The target is the HMA domain-containing protein, and the binder is a nanobody (VHH).

Target sequence: MTTVDALYRYSVPPTEAAVLALNNLREVYGVRRLTIDVAAKTVRVEYDATRFGEPVVRQLLRRAGLQIAEPETLVLPAPPPSPPAQPVSAPAKA

Starting nanobody, numbered sequentially along the chain: EVQLVESGGGVVQPGGSLRLSCVASRISISRLIIAWYRQTPGNQRDWLATIIDDNHAAYADSVKGRFTVSRDNAKNTVYLQMNSLRPEDTALYYCRDMLYDYWGQGTLVTVSS

Both the structures and the binding outcomes reported here were computed from modelled complexes; nothing was measured.

The first mutant carried two substitutions, serine 30 to glutamate in CDR1 and methionine 98 to alanine in CDR3. Predicted affinity decreased, and the parent sequence stayed as it was. In the parent, Met98 lay against target Glu27 and Val28, while Ser30 only grazed target Arg63. The mutant's complex could not be modelled reliably, so its own contacts are unknown. Alanine's small side chain probably left much of the Met98 contact unfilled, although the effect of Glu30 was not separated.

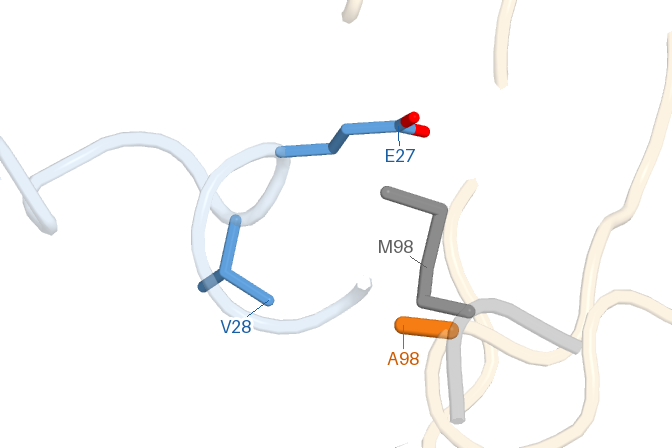
Close-up of methionine 98 to alanine beside target Glu27 and Val28, with the old side chain in gray, the new one in orange and the target's residues in blue. Here and below, any dashes link polar atoms that lie close in one sampled model; the description keeps to bonds found in a majority of the models.

The next mutant combined aspartate 53 to tryptophan and alanine 57 to glutamate in CDR2 with methionine 98 to asparagine and leucine 99 to lysine in CDR3. Predicted affinity decreased again, and none of the four was kept. Leu99 had rested on target Leu25, Arg63 and Ala64, with its backbone hydrogen-bonded to Asn24; Ala57 had a backbone hydrogen bond to target Arg51. Asp53 had no steady contact to lose. No dependable pose was obtained, but a charged lysine in Leu99's largely nonpolar site, close to the positive Arg63, is a likely liability.

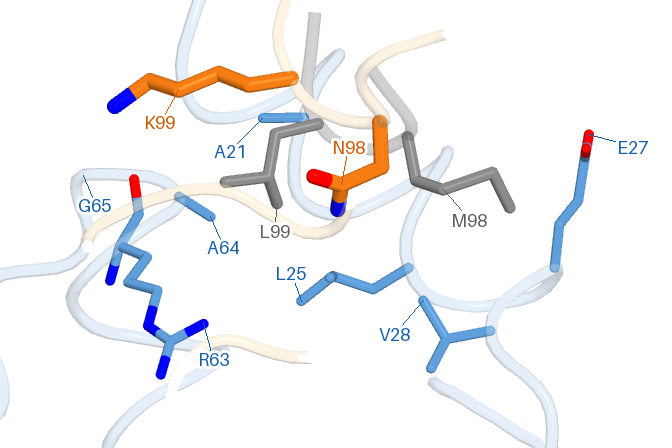
Close-up of leucine 99 to lysine and methionine 98 to asparagine, laid onto the earlier pose, near target Leu25, Val28, Arg63 and Ala64.

Four substitutions followed together: serine 30 to threonine in CDR1, and methionine 98 to leucine, tyrosine 100 to asparagine and aspartate 101 to glutamine in CDR3. Predicted affinity decreased, leaving the parent sequence unchanged. Tyr100's side chain had hydrogen-bonded to the backbone of target Arg63, and Asp101 had touched Asn24 only lightly. The new interface could not be placed with confidence. Asparagine lacks tyrosine's aromatic ring, which may have mattered, but the four changes cannot be ranked.

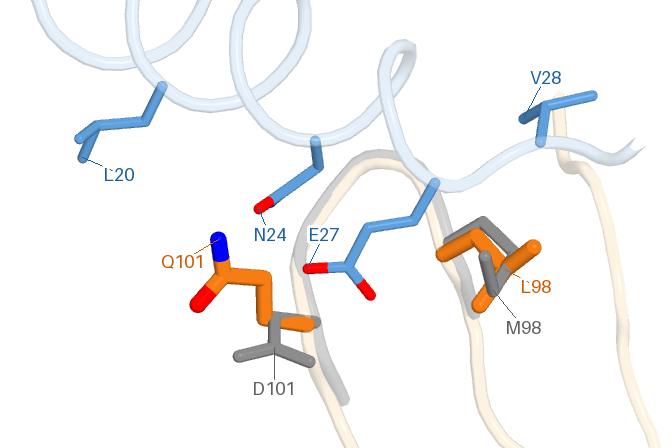
Close-up of methionine 98 to leucine and aspartate 101 to glutamine, laid onto the earlier pose, near target Leu20, Asn24, Glu27 and Val28.

In the next mutant, alanine 58 in CDR2 became asparagine and tyrosine 100 in CDR3 became tryptophan. Predicted affinity increased, and both substitutions entered the parent sequence. Ala58 had rested on target Tyr29; Asn58 made only light contacts with Tyr29, Arg51 and Phe52. Trp100 gave up the tyrosine's hydrogen bond to the Arg63 backbone and settled against target Ala21. The larger aromatic surface plausibly suited this small nonpolar residue, though the pair was tested only together.

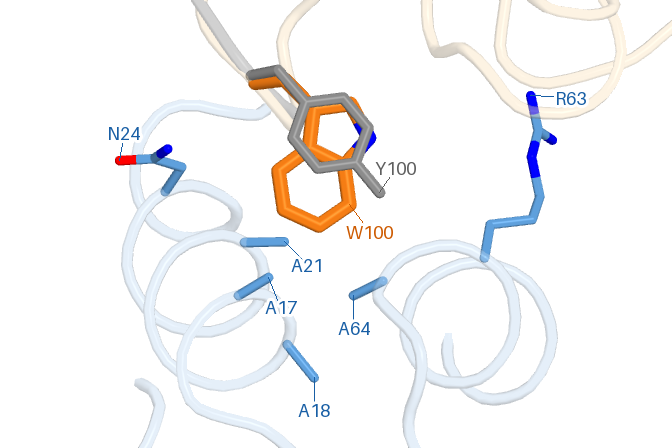
Close-up of tyrosine 100 to tryptophan, with the old binder laid onto the new pose, near target Ala17, Ala21, Arg63 and Ala64.

Arginine 31 to lysine and leucine 32 to phenylalanine in CDR1 were then combined with aspartate 53 to threonine in CDR2 and arginine 96 to leucine in CDR3. Predicted affinity decreased sharply, and the parent sequence was retained. Arg96 had formed a salt bridge with target Glu27, Asp53 a hydrogen bond with Gln59, and Leu32 a backbone hydrogen bond with Arg63. The mutant gave no trustworthy pose. Uncharged leucine cannot replace the salt bridge, a probable contributor to the loss, but not an isolated one.

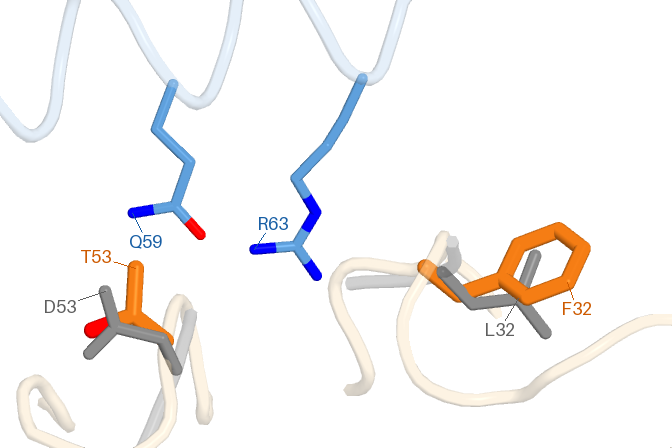
Close-up of aspartate 53 to threonine and leucine 32 to phenylalanine, laid onto the earlier pose, near target Gln59 and Arg63.

Another four-residue mutant placed serine at aspartate 53, glycine at asparagine 55 and alanine at asparagine 58, all in CDR2, and returned tryptophan 100 in CDR3 to tyrosine. Predicted affinity decreased by a large margin, so Asn58 and Trp100 remained in the parent sequence. Asp53 had been bonded to target Gln59 and Trp100 had covered Ala21, whereas Asn55 had no steady target contact. With no reliable new pose, the cause stays open; the smaller aromatic surface at position 100 is one possible factor.

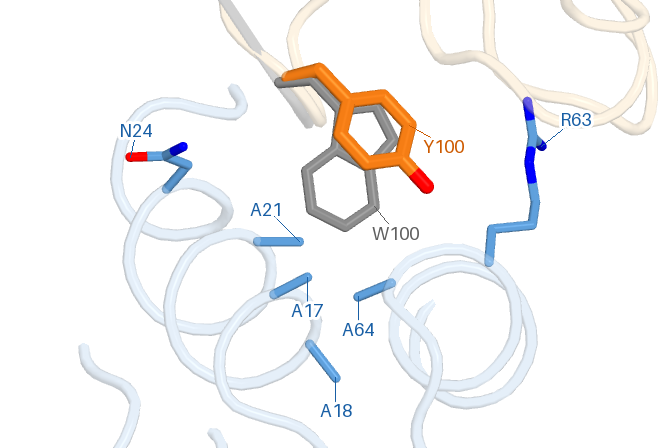
Close-up of tryptophan 100 to tyrosine, laid onto the earlier pose, near target Ala17, Ala21, Arg63 and Ala64.

The following mutant changed isoleucine 33 to valine in CDR1, histidine 56 to valine and asparagine 58 to aspartate in CDR2, and methionine 98 to isoleucine in CDR3. Predicted affinity increased, and all four substitutions were carried forward. Val33 still met target Leu60, and Val56 still met Val56 of the target. Asp58 formed a salt bridge with target Arg51, where asparagine had made only light contact. Ile98 kept Val28, exchanged Glu27 for Asn24 and added a backbone hydrogen bond to Asn24. The opposite charges at Asp58 and Arg51 offer a plausible, unisolated reason for the gain.

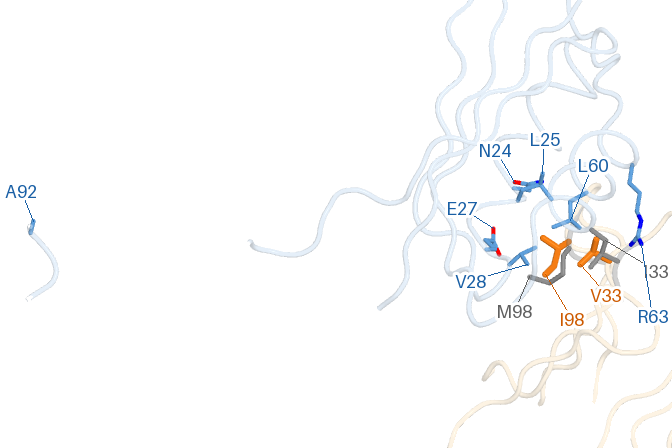
Close-up of methionine 98 to isoleucine and isoleucine 33 to valine, near target Asn24, Glu27, Val28 and Leu60.

Serine 30 to lysine in CDR1 was next paired with leucine 99 to valine in CDR3. Predicted affinity decreased, and neither was adopted. Lys30, like Ser30, made only a marginal contact with target Arg63. Val99 kept the backbone hydrogen bond to Asn24 and the contact with Ala64 but lost Ala21, Leu25 and Arg63. Trp100 gained Ala17, while Ile98 lost its backbone bond to Asn24. Valine's shorter side chain probably filled the site less well.

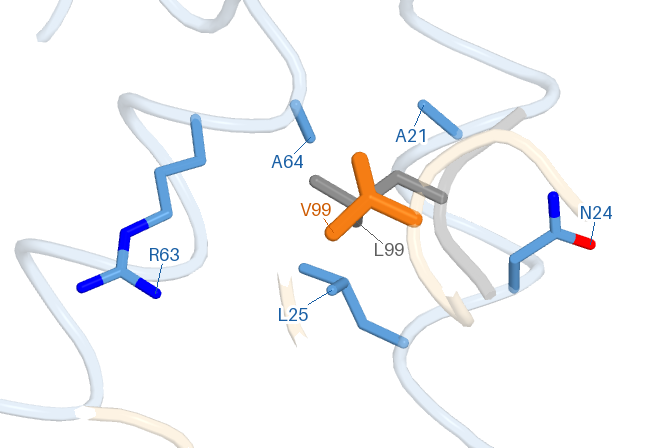
Close-up of leucine 99 to valine, near target Ala21, Asn24, Leu25, Arg63 and Ala64.

A mutant with leucine 32 to proline in CDR1 and isoleucine 98 to valine in CDR3 came next. Predicted affinity decreased, and the parent sequence kept both original residues. Pro32 lost the backbone hydrogen bond to target Arg63, although neighboring Arg31 gained one. Val98 retained its backbone bond to Asn24 but no longer rested on Asn24 or Val28. The smaller valine may have covered too little of the target here; the proline's share is unresolved.

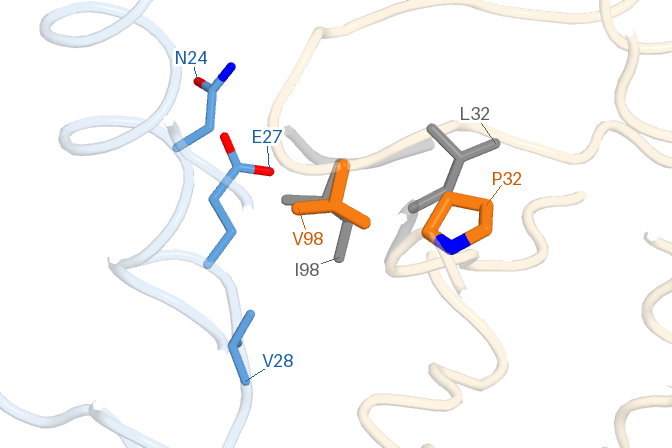
Close-up of isoleucine 98 to valine and leucine 32 to proline, drawn with target Asn24, Glu27 and Val28.

Aspartate 53 to tyrosine in CDR2 was then tested with leucine 99 to lysine in CDR3. Predicted affinity decreased sharply, and the parent sequence did not change. Asp53 had made light contact with target Gln59 and Arg63, while Leu99 had covered Ala21, Leu25, Arg63 and Ala64. The complex had no dependable pose. Lysine's charge again seems ill suited to the largely nonpolar site of Leu99, but this pair alone cannot say whether Tyr53 also did harm.

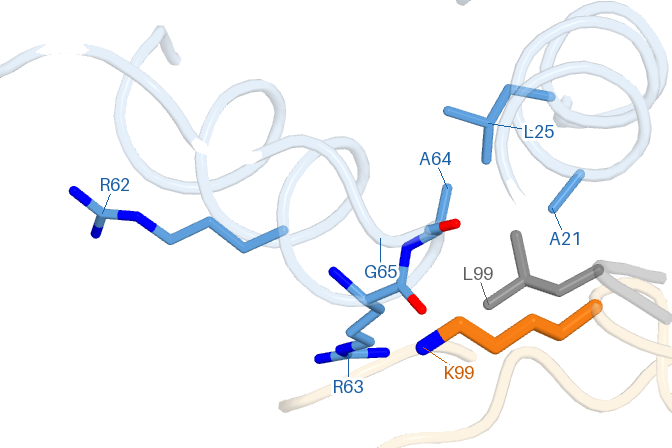
Close-up of leucine 99 to lysine, laid onto the earlier pose, near target Ala21, Leu25, Arg63 and Ala64.

Two CDR2 substitutions, isoleucine 52 to serine and aspartate 58 to glycine, made up the next mutant. Predicted affinity decreased greatly, and both were dropped. Ile52 had sat against target Phe52, Val56 and Leu60, with a backbone hydrogen bond to Arg63; Asp58 had held its salt bridge with Arg51. No reliable contacts could be read for the mutant. Small, polar serine is probably a poor replacement on that nonpolar patch, while glycine has no side chain to engage Arg51, so the two losses are confounded.

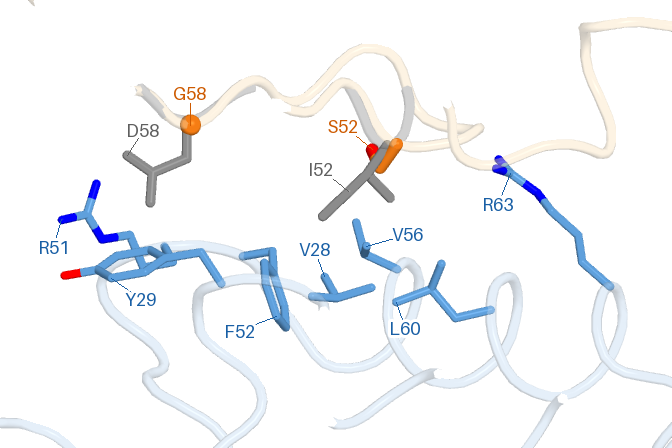
Close-up of isoleucine 52 to serine and aspartate 58 to glycine, laid onto the earlier pose, near target Arg51, Phe52, Val56 and Leu60.

Aspartate 53 to alanine in CDR2 and arginine 96 to lysine in CDR3 were examined together. Predicted affinity decreased by a large margin, leaving Asp53 and Arg96 in place. Arg96 had been paired with target Glu27, and Asp53 had made slight contact with Gln59 and Arg63. The mutant's interface could not be modelled with confidence. Lysine preserves the positive charge, so charge alone may not be enough at position 96, although Ala53 could also have contributed.

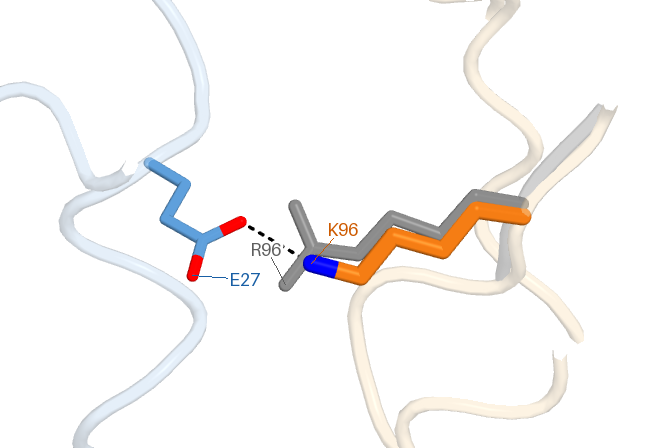
Close-up of arginine 96 to lysine beside target Glu27.

In CDR2, isoleucine 52 to leucine was combined with aspartate 53 to tyrosine. Predicted affinity increased, and Leu52 and Tyr53 joined the parent sequence. Leu52 kept target Phe52, Val56 and Leu60 but lost the backbone hydrogen bond to Arg63. Tyr53 rested firmly on Gln59 and Arg63, where aspartate had made only light contact. Asp54 also gained a salt bridge with Arg63, and Tyr59 a backbone bond to Arg51, while Ile98 lost its contacts with Asn24. Tyrosine's larger surface plausibly helped, and its success here makes Lys99 the likelier problem in the earlier Tyr53 mutant.

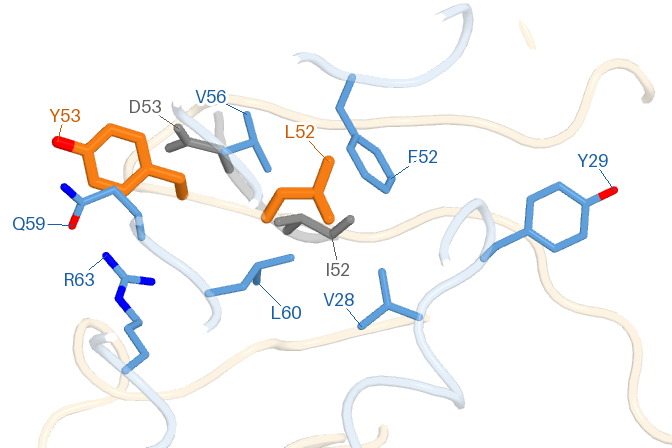
Close-up of isoleucine 52 to leucine and aspartate 53 to tyrosine, near target Phe52, Val56, Gln59, Leu60 and Arg63.

The next mutant carried serine 30 to threonine in CDR1, leucine 52 to serine in CDR2, and isoleucine 98 to leucine and leucine 99 to tyrosine in CDR3. Predicted affinity decreased sharply, and all four were rejected. Ser30 had a backbone hydrogen bond to target Arg63, Leu52 covered the Phe52, Val56 and Leu60 patch, and Ile98 touched Glu27 and Val28. No trustworthy pose emerged. Serine's polarity at position 52 is again a reasonable suspect, but tyrosine's bulk at position 99 may also have mattered.

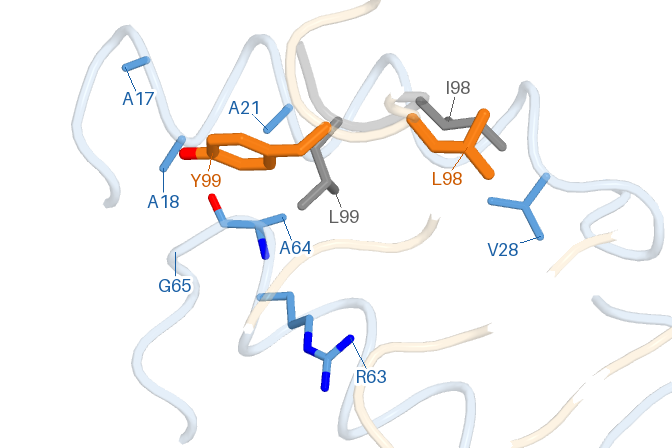
Close-up of leucine 99 to tyrosine and isoleucine 98 to leucine, laid onto the earlier pose, near target Ala21, Val28, Arg63 and Ala64.

Arginine 31 to aspartate in CDR1 and tyrosine 53 to phenylalanine in CDR2 were introduced together. Predicted affinity decreased markedly, and the parent sequence was kept. Arg31 had made only a light contact with target Arg63, whereas Tyr53 had covered Gln59 and Arg63. Phenylalanine keeps the ring but loses the hydroxyl, which may matter beside these polar residues. Without a reliable pose, the roles of Asp31 and Phe53 cannot be divided.

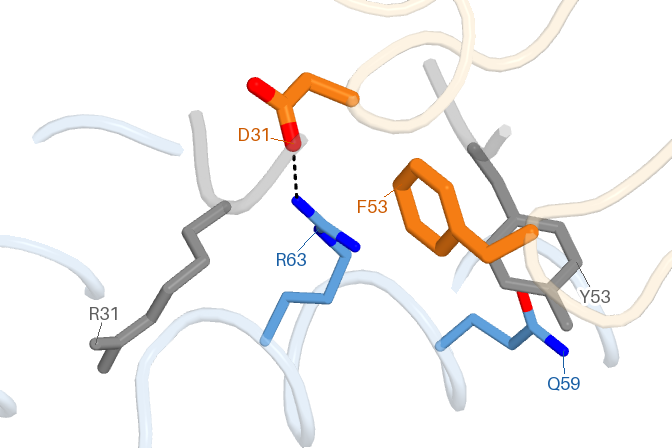
Close-up of tyrosine 53 to phenylalanine and arginine 31 to aspartate, near target Gln59 and Arg63.

Four substitutions then spanned all three loops: arginine 31 to serine and isoleucine 34 to methionine in CDR1, alanine 57 to threonine in CDR2, and aspartate 101 to asparagine in CDR3. Predicted affinity increased, and the whole set was carried forward. Ser31 still only brushed target Arg63, and Asn101 did the same at Asn24. Neither Met34 nor Thr57 had a steady target contact, as before, and Leu99 even lost its contact with Ala21. The contacts do not explain this gain.

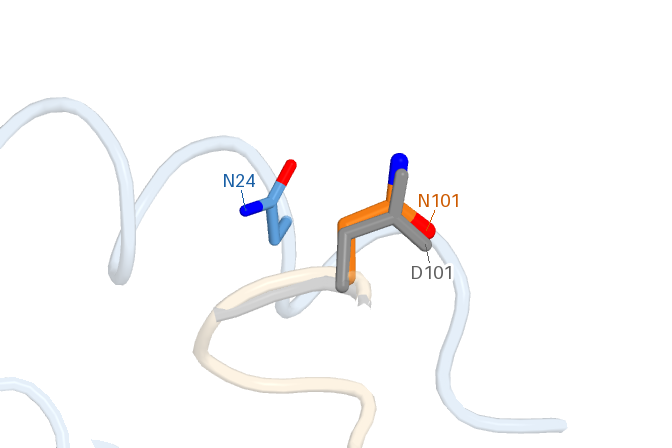
Close-up of aspartate 101 to asparagine beside target Asn24.

Two CDR2 acids were then replaced by their amide-bearing relatives, aspartate 54 to glutamine and aspartate 58 to asparagine. Predicted affinity increased, and both became part of the parent sequence. Gln54 gave up the salt bridge with target Arg63 for slight contacts with Pro55 and Val56. Asn58 exchanged its salt bridge with Arg51 for a side-chain hydrogen bond to that residue's backbone, and also rested on Tyr29. Elsewhere, Ser31 gained Arg63, Tyr53 gained Leu60 and Ile98 regained Asn24, though Val33 lost Leu60. Asparagine's uncharged polarity appears compatible with this mixed site, but the pair was not separated.

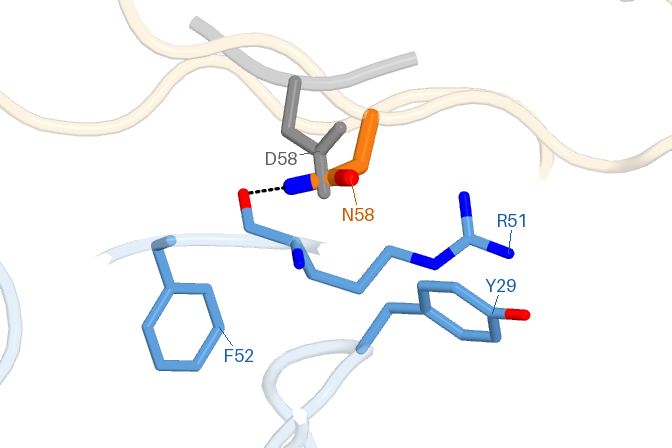
Close-up of aspartate 58 to asparagine, near target Tyr29, Arg51 and Phe52.

Serine 31 to alanine in CDR1 was next combined with leucine 99 to methionine, tryptophan 100 to phenylalanine and asparagine 101 to valine in CDR3. Predicted affinity decreased sharply, and none was retained. Trp100 had covered target Ala17 and Ala21, Leu99 had lain along Ala21, Leu25, Arg63 and Ala64, and Ser31 had rested on Arg63. The new pose was unreliable. Phenylalanine offers less aromatic surface than tryptophan, a possible part of the loss.

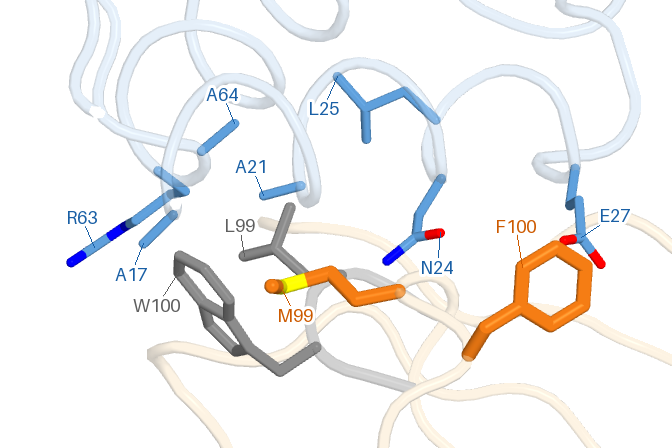
Close-up of leucine 99 to methionine and tryptophan 100 to phenylalanine, laid onto the earlier pose, near target Ala17, Ala21, Leu25 and Arg63.

Asparagine 58 to alanine in CDR2 was paired with isoleucine 98 to glycine in CDR3. Predicted affinity decreased by a large margin, and the parent sequence stood. Asn58 had contacted target Tyr29 and Arg51 and hydrogen-bonded to the Arg51 backbone; Ile98 had covered Asn24, Glu27 and Val28. No dependable pose was found. Both replacements remove side-chain contacts, which probably weakened the interface, but their shares are unknown.

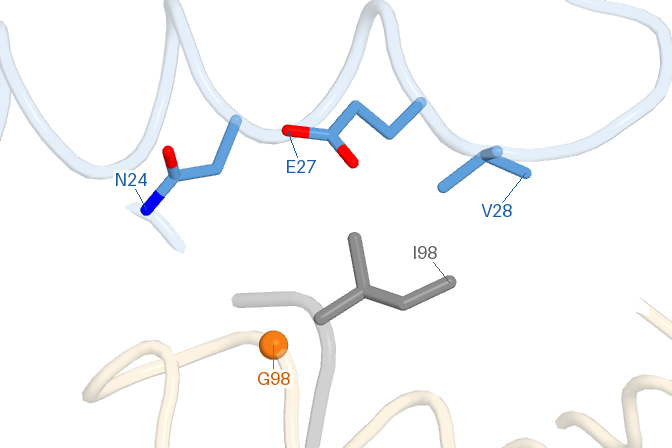
Close-up of isoleucine 98 to glycine, laid onto the earlier pose, near target Asn24, Glu27 and Val28.

The overall best design was the mutant that introduced Gln54 and Asn58, with a predicted affinity far above that of the starting nanobody.

Final sequence: EVQLVESGGGVVQPGGSLRLSCVASRISISSLVMAWYRQTPGNQRDWLATILYQNVTNYADSVKGRFTVSRDNAKNTVYLQMNSLRPEDTALYYCRDILWNYWGQGTLVTVSS

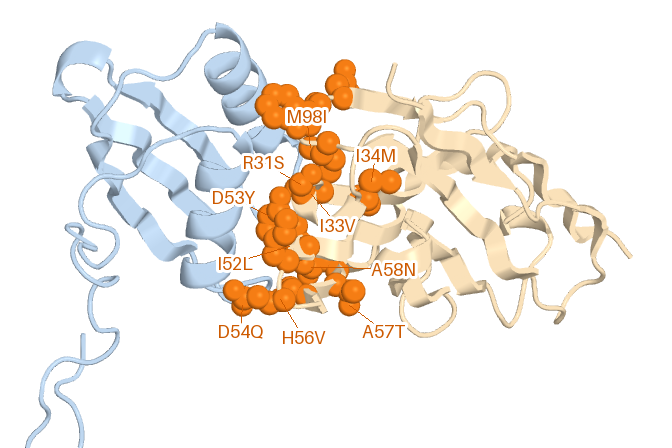
The whole final complex, with the target in pale blue, the binder in pale orange and the side chains that differ from the start as orange spheres.

For this target, the predictions favor a CDR3 that keeps Arg96 paired with target Glu27, Ile98 over Asn24, Glu27 and Val28, Leu99 over Ala21, Leu25, Arg63 and Ala64, and Trp100 against Ala17 and Ala21. Every tested replacement of Arg96 or Leu99 accompanied a decrease, including lysine at 96 and valine or methionine at 99. Lysine at 99 is best avoided. At 98, isoleucine was the only replacement found in an improved mutant, and at 100 the same was true of tryptophan.

In CDR2, they favor a nonpolar residue at 52, where isoleucine and leucine both served and serine twice accompanied large losses. Tyrosine at 53 suits Gln59, Leu60 and Arg63 when Leu99 is retained. A polar side chain at 58 can engage Arg51, as aspartate or asparagine; alanine and glycine accompanied large losses once that contact existed. Valine at 56 was compatible with the nonpolar contact there.

CDR1 offers weaker guidance: Ser30 and Leu32 survived every attempted change, and Ser31 appeared in an improved mutant. Because substitutions were always tested in groups, these are preferences of the predictions, not proven effects of single residues.